Side-chain replacements in a nanobody against a ClpX-type ZB domain protein

The starting design is a nanobody (VHH) of 123 residues, modelled against a ClpX-type ZB domain-containing protein from Phycisphaerae. Every structure and every effect on binding described here comes from computation, not experiment.

Target sequence: MHRPGADPLDMNPEDFWCDFCRRPWSDKIPFVEGHRGSCICGNCLSMAWIAVETDDPELVRGEFFCVMSQESTADRAAQNRGDDPGWSSPSGPDAVISRKMIRMAAAVLSQDQENNWKKPPLPPQSSE

Starting design: QVQLQESGGGLVQAGGSLRLSCTTSGRINSNYHVSWFRQAPGEEREFVGAIRGFFGGTDYADSVKGRFTISRDNAKNTFYLQMNSLKTEDTAVYYCAARYNILPRFAKHYDYWGQGTQVTVSS

Predicted starting complex, target first:
């Protein structure tokens, strides 16, 4: 998406913002653009990746709209993904991104040799 | 570095169809978006349409919506602009361009360009 007050007829790159933290685009933090101009930045994607790959109990479960794919829970259920959880930023807007879209965006960004983003390491597994 | 080359331009009668190709010299990662622009003599480059690298979603300028279609063939590193129901005002040099991360609508924000291919629509 783009920030409030952006001129849709003359947008600069910094008028694009991350839907999950509202930070504007810059050449220092890569974005992934999804459907209808939705965006997730590398920092939010790192947090989302950790959350879904550790099955964080605070993940969004139940009904939600994924802003990156524009899919409702019903749309996902029709594709046998109705149980996919989503992630939203703890201190950001209420936008949600589904686990499938997090994994796809992480694959895109980790294979992108134009930046240094890497899948963050997961917390050590407790072996008590 | 992204290198782009257009082909498929030529002379076509109004109402006709033409397909342009944009071939990249190397693999283009999914975080690049490919846009088509056109330029008539004495005019600035005008956005025609684009295809997103991540989801393959397309956008079009209102002047071509419903007549032009963008697609890609990943095996050939090629993007296509299918132009149908051509009008004389579609006469221009057509360019493909690539933008990293985001999909702006103005030529000034694109760093990688092809050399262009001429399309001439006669009445």
């Amino acid at each position: 998406m783009h920030r409030p007050g952006a001129d849709p007829l003359d947008m600069n790159p910094e008028d694009f913002w991350c839907d999950f933290c509202r930070r504007p685009w810059s050449d220092k933090i890569p974005f992934v653009e999804g459907h209808r101009g939705s965006c997730i930045c590398g920092n939010c994607l790192s947090m989302a990746w950790i959350a879904v790959e550790t099955d964080d109990p605070e993940l969004v479960r139940g009904e939600f709209f994924c802003v990156m794919s524009q899919e409702s829970t019903a749309d996902r259920a029709a594709q046998n993904r109705g149980d996919d959880p989503g992630w939203s930023s703890p201190s950001g807007p209420d936008a949600v991104i589904s686990r499938k879209m997090i994994r796809m965006a992480a694959a895109v960004l980790s294979q992108d040799q134009e930046n240094n983003w890497k899948k963050p390491p997961l917390p050590p597994q407790s072996s008590e | 570095q992204v290198q782009l080359q257009e082909s498929g331009g030529g002379l076509v009668q109004a109402g006709g169809s033409l397909r342009l190709s944009c071939t990249t010299s190397g693999r283009i990662n999914s975080n690049y978006h490919v846009s088509w622009f056109r330029q008539a003599p004495g005019e600035e480059r005008e956005f025609v349409g684009a295809i997103r690298g991540f989801f393959g979603g397309t956008d079009y300028a209102d002047s071509v919506k419903g007549r032009f279609t963008i697609s890609r063939d990943n095996a050939k590193n090629t993007f296509y602009l299918q132009m149908n129901s051509l009008k004389t005002e579609d006469t221009a040099v057509y360019y493909c361009a690539a933008r990293y991360n985001i999909l702006p609508r103005f030529a000034k924000h694109y760093d990688y360009w092809g050399q262009g291919t001429q399309v001439t629509v006669s009445s």

Residues are numbered sequentially along each chain, not by an antibody scheme. The binder's CDR1 loop lies against target Val108, Asp112 and Glu114. In CDR2, Arg52 pairs with target Glu33, while Phe54 and Phe55 rest on a helical surface around target Met104. CDR3 reaches from target Asp112, across the strand bearing Phe31 and Glu33, to the loop around Asp10. Each trial alters the best design so far, called the incumbent, and is compared with it.

1. With Asn29→Ser, the binder is predicted to hold the target about as firmly. Serine keeps this CDR1 position's hydrogen bond to target Asp112 but gives up the packing against it, and binder Asn31 loses its own bond to that aspartate. The starting design remains the incumbent.

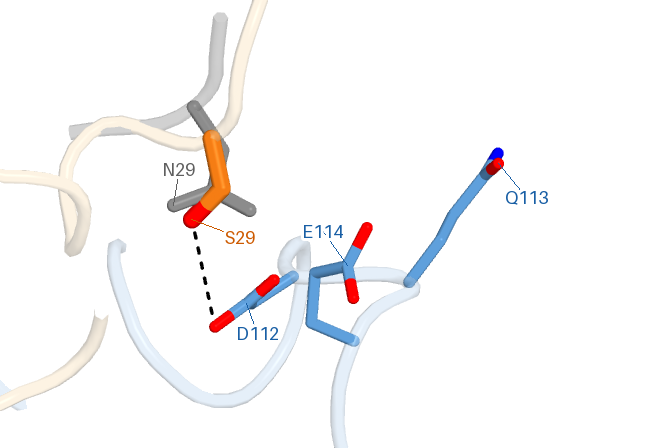
Binder Asn29→Ser, with the old side chain in gray, the new one in orange, and target Asp112, Gln113 and Glu114 in blue. Dashes in these pictures mark polar contacts in a single prediction; a bond that most other predictions lack is treated as absent in the text.

2. The short version for Phe55→Thr/Leu103→Ile: likely no change in computed binding. Threonine leaves target Met101 and Met104 but stays against His35 and hydrogen-bonds to it. Isoleucine keeps the backbone bond to target Glu33 and adds packing there, while binder Asn101 parts from target Pro30. Gains and losses may cancel, and neither replacement is kept.

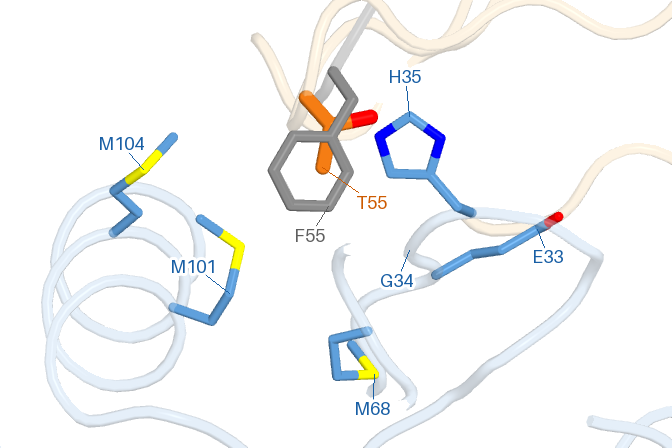
Binder Phe55→Thr with target His35, Met101 and Met104.

3. Arg52→Asn weakens predicted binding. Arginine forms a salt bridge with target Glu33, which a short, neutral amide cannot reproduce. That is a plausible cause, although the variant cannot be placed reliably on the target. Arg52 stays.

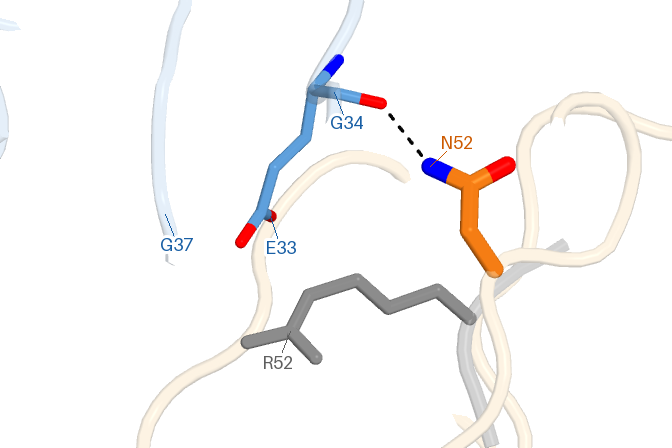
Binder Arg52→Asn with target Glu33, Gly34 and Gly37.

4. Following Phe54→Leu/Asn101→Gly, the modelled complex shows impaired binding. In the incumbent, Phe54 covers target Val32, Met104, Ala105 and Val108, and Asn101 hydrogen-bonds to target Trp25 and the Phe31 backbone. Both replacements remove side-chain surface, but the new arrangement is uncertain and neither can be blamed alone. The pair is set aside.

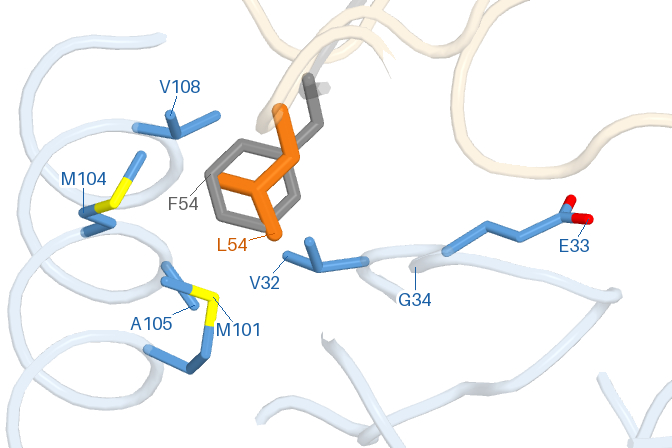
Binder Phe54→Leu with target Val32, Met104, Ala105 and Val108.

5. With Tyr100→Arg, the binder is expected to hold the target less firmly. The CDR3 tyrosine lies against target Asp112 and Glu114 and hydrogen-bonds to Asp112 and Asn115. A positive charge might seem suited to this acidic patch, yet it yields no dependable structure, suggesting that the fit of ring and hydroxyl matters more. The incumbent stands.

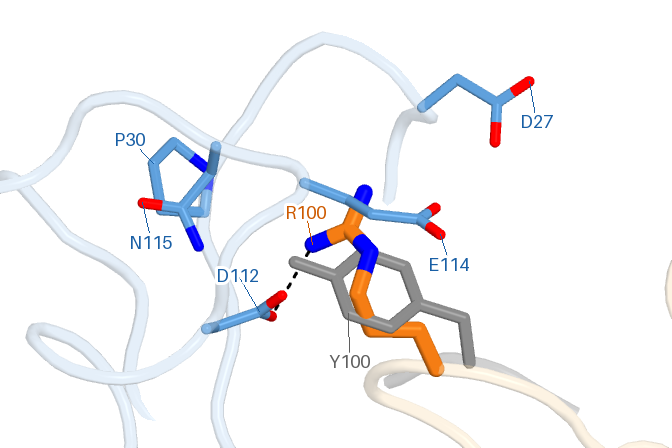
Binder Tyr100→Arg with target Asp112, Glu114 and Asn115.

6. For Arg99→Val, the prediction in short is worse binding. This CDR3 arginine only grazes target Pro13 and Trp25, and the variant's placement is unresolved, so the contacts do not explain the loss. Arg99, which may support the loop's shape, is retained.

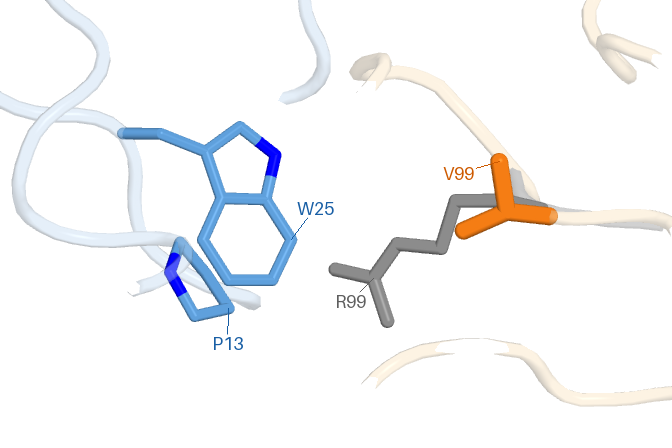
Binder Arg99→Val with target Pro13 and Trp25.

7. Phe55→Val/Gly57→Ser improves predicted binding. Valine gives up target Met101 and Met104 and sits against Gly34 and His35. Serine also meets target His35, whereas glycine had no steady partner, and binder Asn101 loses touch with target Pro30. CDR2 may now fit more closely around the histidine, though the credit cannot be divided between the replacements. This variant becomes the incumbent.

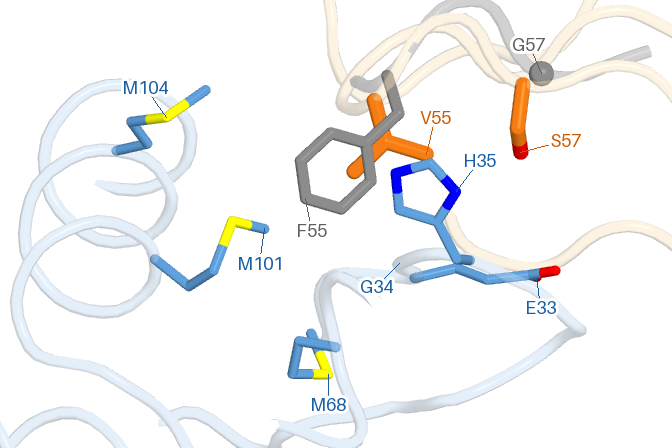
Binder Phe55→Val/Gly57→Ser with target Gly34, His35, Met101 and Met104.

8. Following Arg52→Lys/Asn101→Ser, the complex shows severely impaired binding in the model. The incumbent's Arg52 supplements its salt bridge with packing against target Glu33 and Arg36 and a hydrogen bond to the Gly34 backbone. Lysine keeps the charge but lacks the branched guanidinium group, and serine may be too short for asparagine's bonds to target Trp25 and Phe31. Without a trustworthy structure, either explanation is tentative. Neither replacement is carried forward.

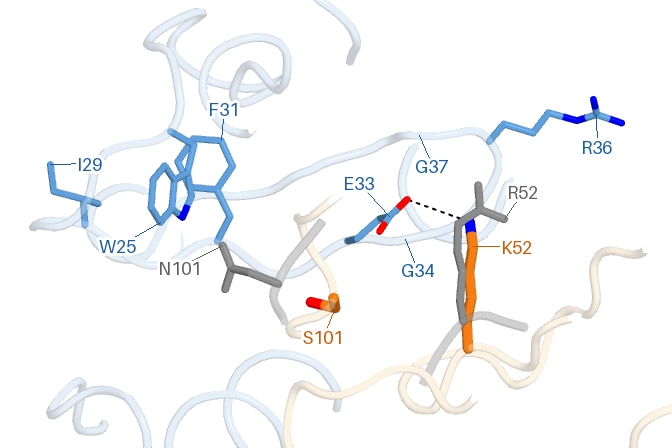
Binder Arg52→Lys/Asn101→Ser with target Trp25, Phe31, Glu33, Gly34 and Arg36.

9. With Arg52→Tyr/Ile102→Phe, the binder is predicted to hold the target far less firmly. Tyrosine cannot form the salt bridge to target Glu33, and phenylalanine may crowd the site that isoleucine fills among target Pro13, Phe16 and Trp25. No clear binding geometry emerges, and the two effects cannot be separated. The incumbent is unchanged.

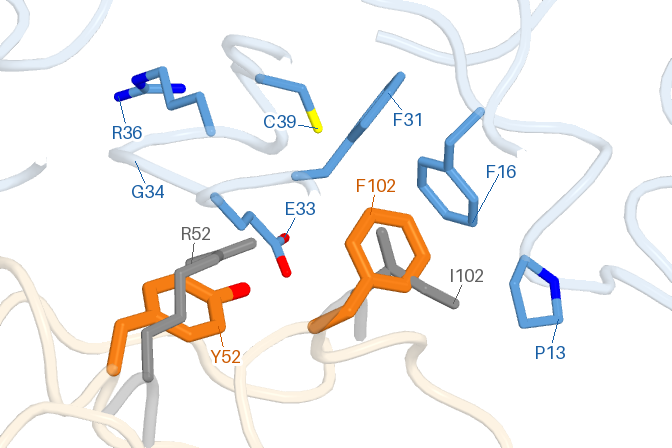
Binder Arg52→Tyr/Ile102→Phe with target Pro13, Phe16, Phe31 and Glu33.

10. The short version for Phe54→Leu: much worse predicted binding. The incumbent's ring spans target Val32, Met101, Met104, Ala105 and Val108, whereas leucine no longer reaches Met101 or Ala105. Hydrophobic character alone seems insufficient for a patch this broad, and Phe54 stays.

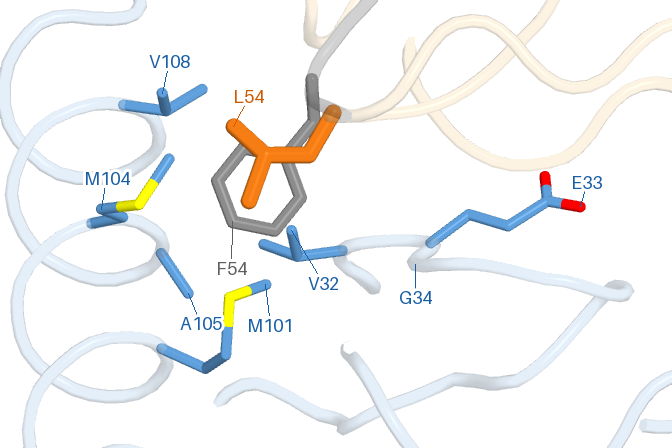
Binder Phe54→Leu with target Val32, Met101, Met104, Ala105 and Val108.

11. Asn29→Ser greatly improves computed binding. As in trial 1, serine keeps the hydrogen bond to target Asp112 while binder Asn31 loses its own. Elsewhere, binder Ile102 gains contact with target Phe31, binder Ser30 leaves target Val108, and binder Asn101 loses its bond to target Trp25. These shifts do not readily explain so large a gain. Since the same replacement was neutral earlier, its value appears to depend on the altered CDR2. The variant becomes the incumbent.

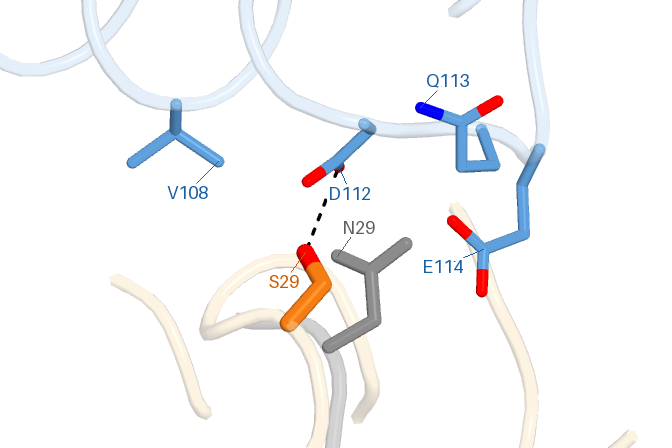
Binder Asn29→Ser with target Val108, Asp112, Gln113 and Glu114.

12. Following Asn101→Gly, the modelled complex shows improved binding. Asparagine lay against target Pro30 and Phe31 and bonded to the Phe31 backbone; glycine instead makes a main-chain hydrogen bond with the backbone of target Glu33. Removing the side chain probably lets CDR3 settle against the strand. In hindsight, Phe54→Leu is the likelier liability in trial 4, although the background differed. Gly101 joins the incumbent.

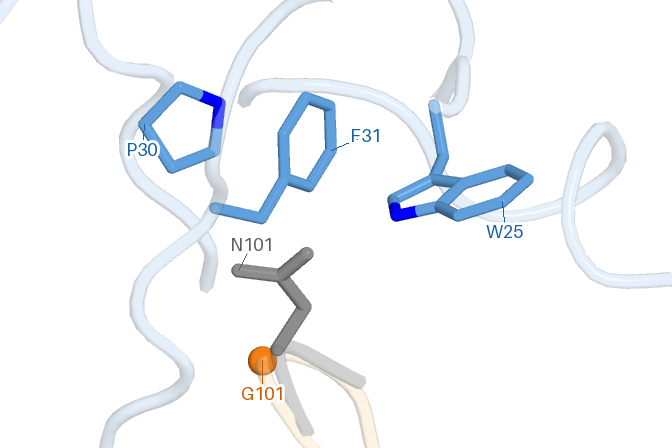
Binder Asn101→Gly with target Trp25, Pro30 and Phe31.

13. With Leu103→Ile, the binder is expected to hold the target much less firmly. The backbone bond to target Glu33 survives and packing there is added, but contacts further along CDR3 disappear: Phe106 with target Leu9, the Lys108 salt bridge to target Asp10, and the His109 bond to the target Met11 backbone. Branching next to the main chain may displace the loop in this background, although the paired replacement in trial 2 showed no such cost. Leu103 stays.

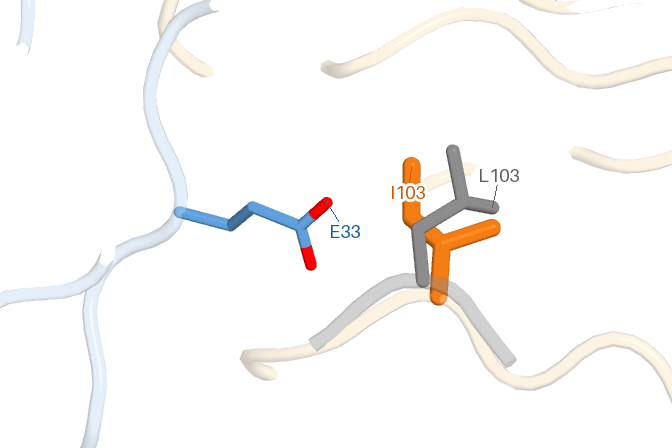
Binder Leu103→Ile with target Glu33.

14. For Tyr100→Val, the prediction in brief is far worse binding. Valine still touches target Glu114 but cannot make tyrosine's hydrogen bonds to Asp112 and Asn115. Binder Ser29 also loses target Asp112, and binder Lys108 loses target Asp10. Renewed contacts from binder Ser30 and Asn31 to target Val108 and Asp112, respectively, apparently fail to compensate. The incumbent stands.

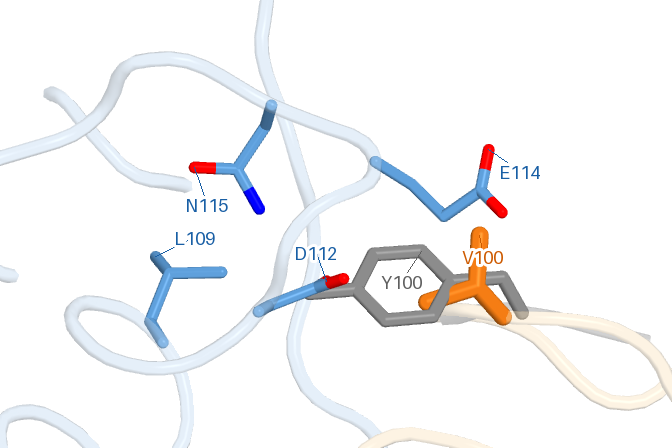
Binder Tyr100→Val with target Leu109, Asp112, Glu114 and Asn115.

15. Ser29→Gln weakens predicted binding. Glutamine rests against target Asp112 without hydrogen-bonding to it, while binder Ser30 regains target Val108. Serine and asparagine both make the bond, so the longer side chain probably places its donor poorly. Ser29 is retained.

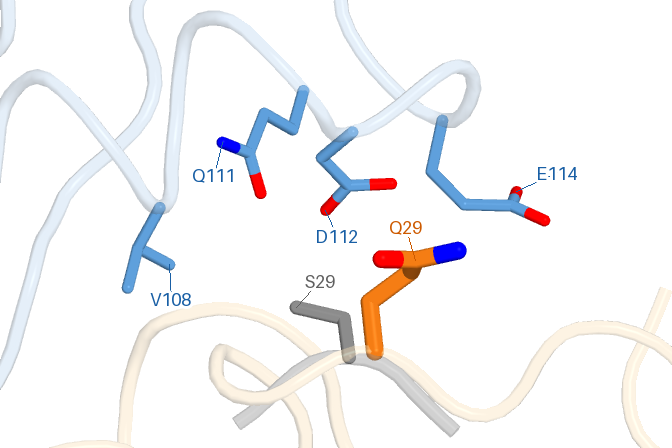
Binder Ser29→Gln with target Val108, Gln111, Asp112 and Glu114.

16. Following His109→Asn, the complex shows essentially unchanged binding in the model. Asparagine preserves this CDR3 position's bond to the target Met11 backbone and its contact with Pro13. Histidine's interactions with target Asn12 are lost, but binder Lys108 picks up a hydrogen bond to that residue, which may offset them. The replacement is not adopted.

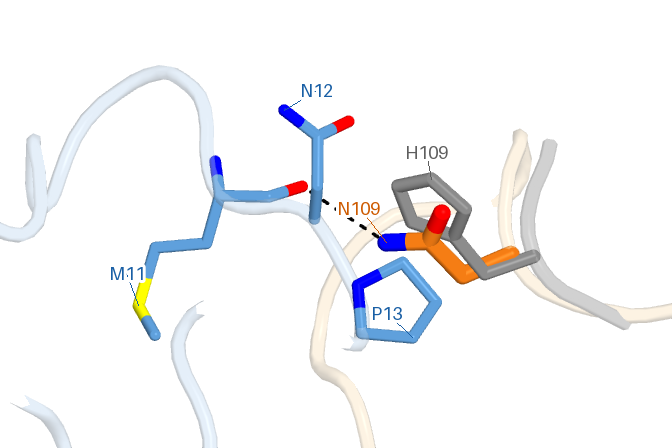
Binder His109→Asn with target Met11, Asn12 and Pro13.

The best design of the series is the incumbent from trial 12. It carries Asn29→Ser/Phe55→Val/Gly57→Ser/Asn101→Gly and is predicted to bind far better than the starting design, with a confidently modelled interface.

Final design: QVQLQESGGGLVQAGGSLRLSCTTSGRISSNYHVSWFRQAPGEEREFVGAIRGFVGSTDYADSVKGRFTISRDNAKNTFYLQMNSLKTEDTAVYYCAARYGILPRFAKHYDYWGQGTQVTVSS

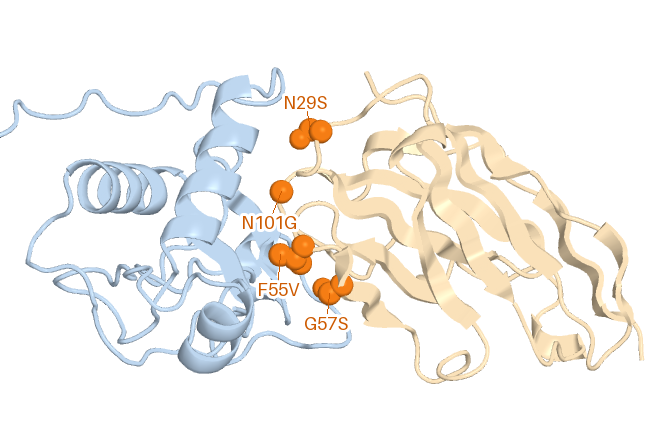
The whole final complex, with the target in pale blue, the binder in pale orange, and the side chains that differ from the start as orange spheres.

Against this target, the predictions favor a few large side chains, each matched to its own patch. Binder Phe54 supplies a broad ring for the hydrophobic surface formed by target Val32 and the helix from Met101 to Val108. Binder Tyr100 offers a ring and a hydroxyl to target Asp112, Glu114 and Asn115, and binder Arg52 brings charge and hydrogen bonding to target Glu33 and Gly34. In the model, binder Ile102 also fills a nonpolar site beside target Phe16 and Trp25, while binder Phe106, Lys108 and His109 hold the target loop from Leu9 to Pro13, with asparagine tolerated at position 109.

Around these anchors, the predictions favor small binder residues: Val55 together with Ser57 beside target His35, Ser29 as a short donor to target Asp112 once that pair is present, and Gly101 where the two backbones meet. They disfavor leucine at binder position 54, arginine or valine at 100, glutamine at 29, valine at 99 and, in the final background, isoleucine at 103. Every variant lacking Arg52 also fares worse, although only asparagine is tested alone. Even a conservative replacement can cost much predicted binding, so each is best judged in the design that will carry it.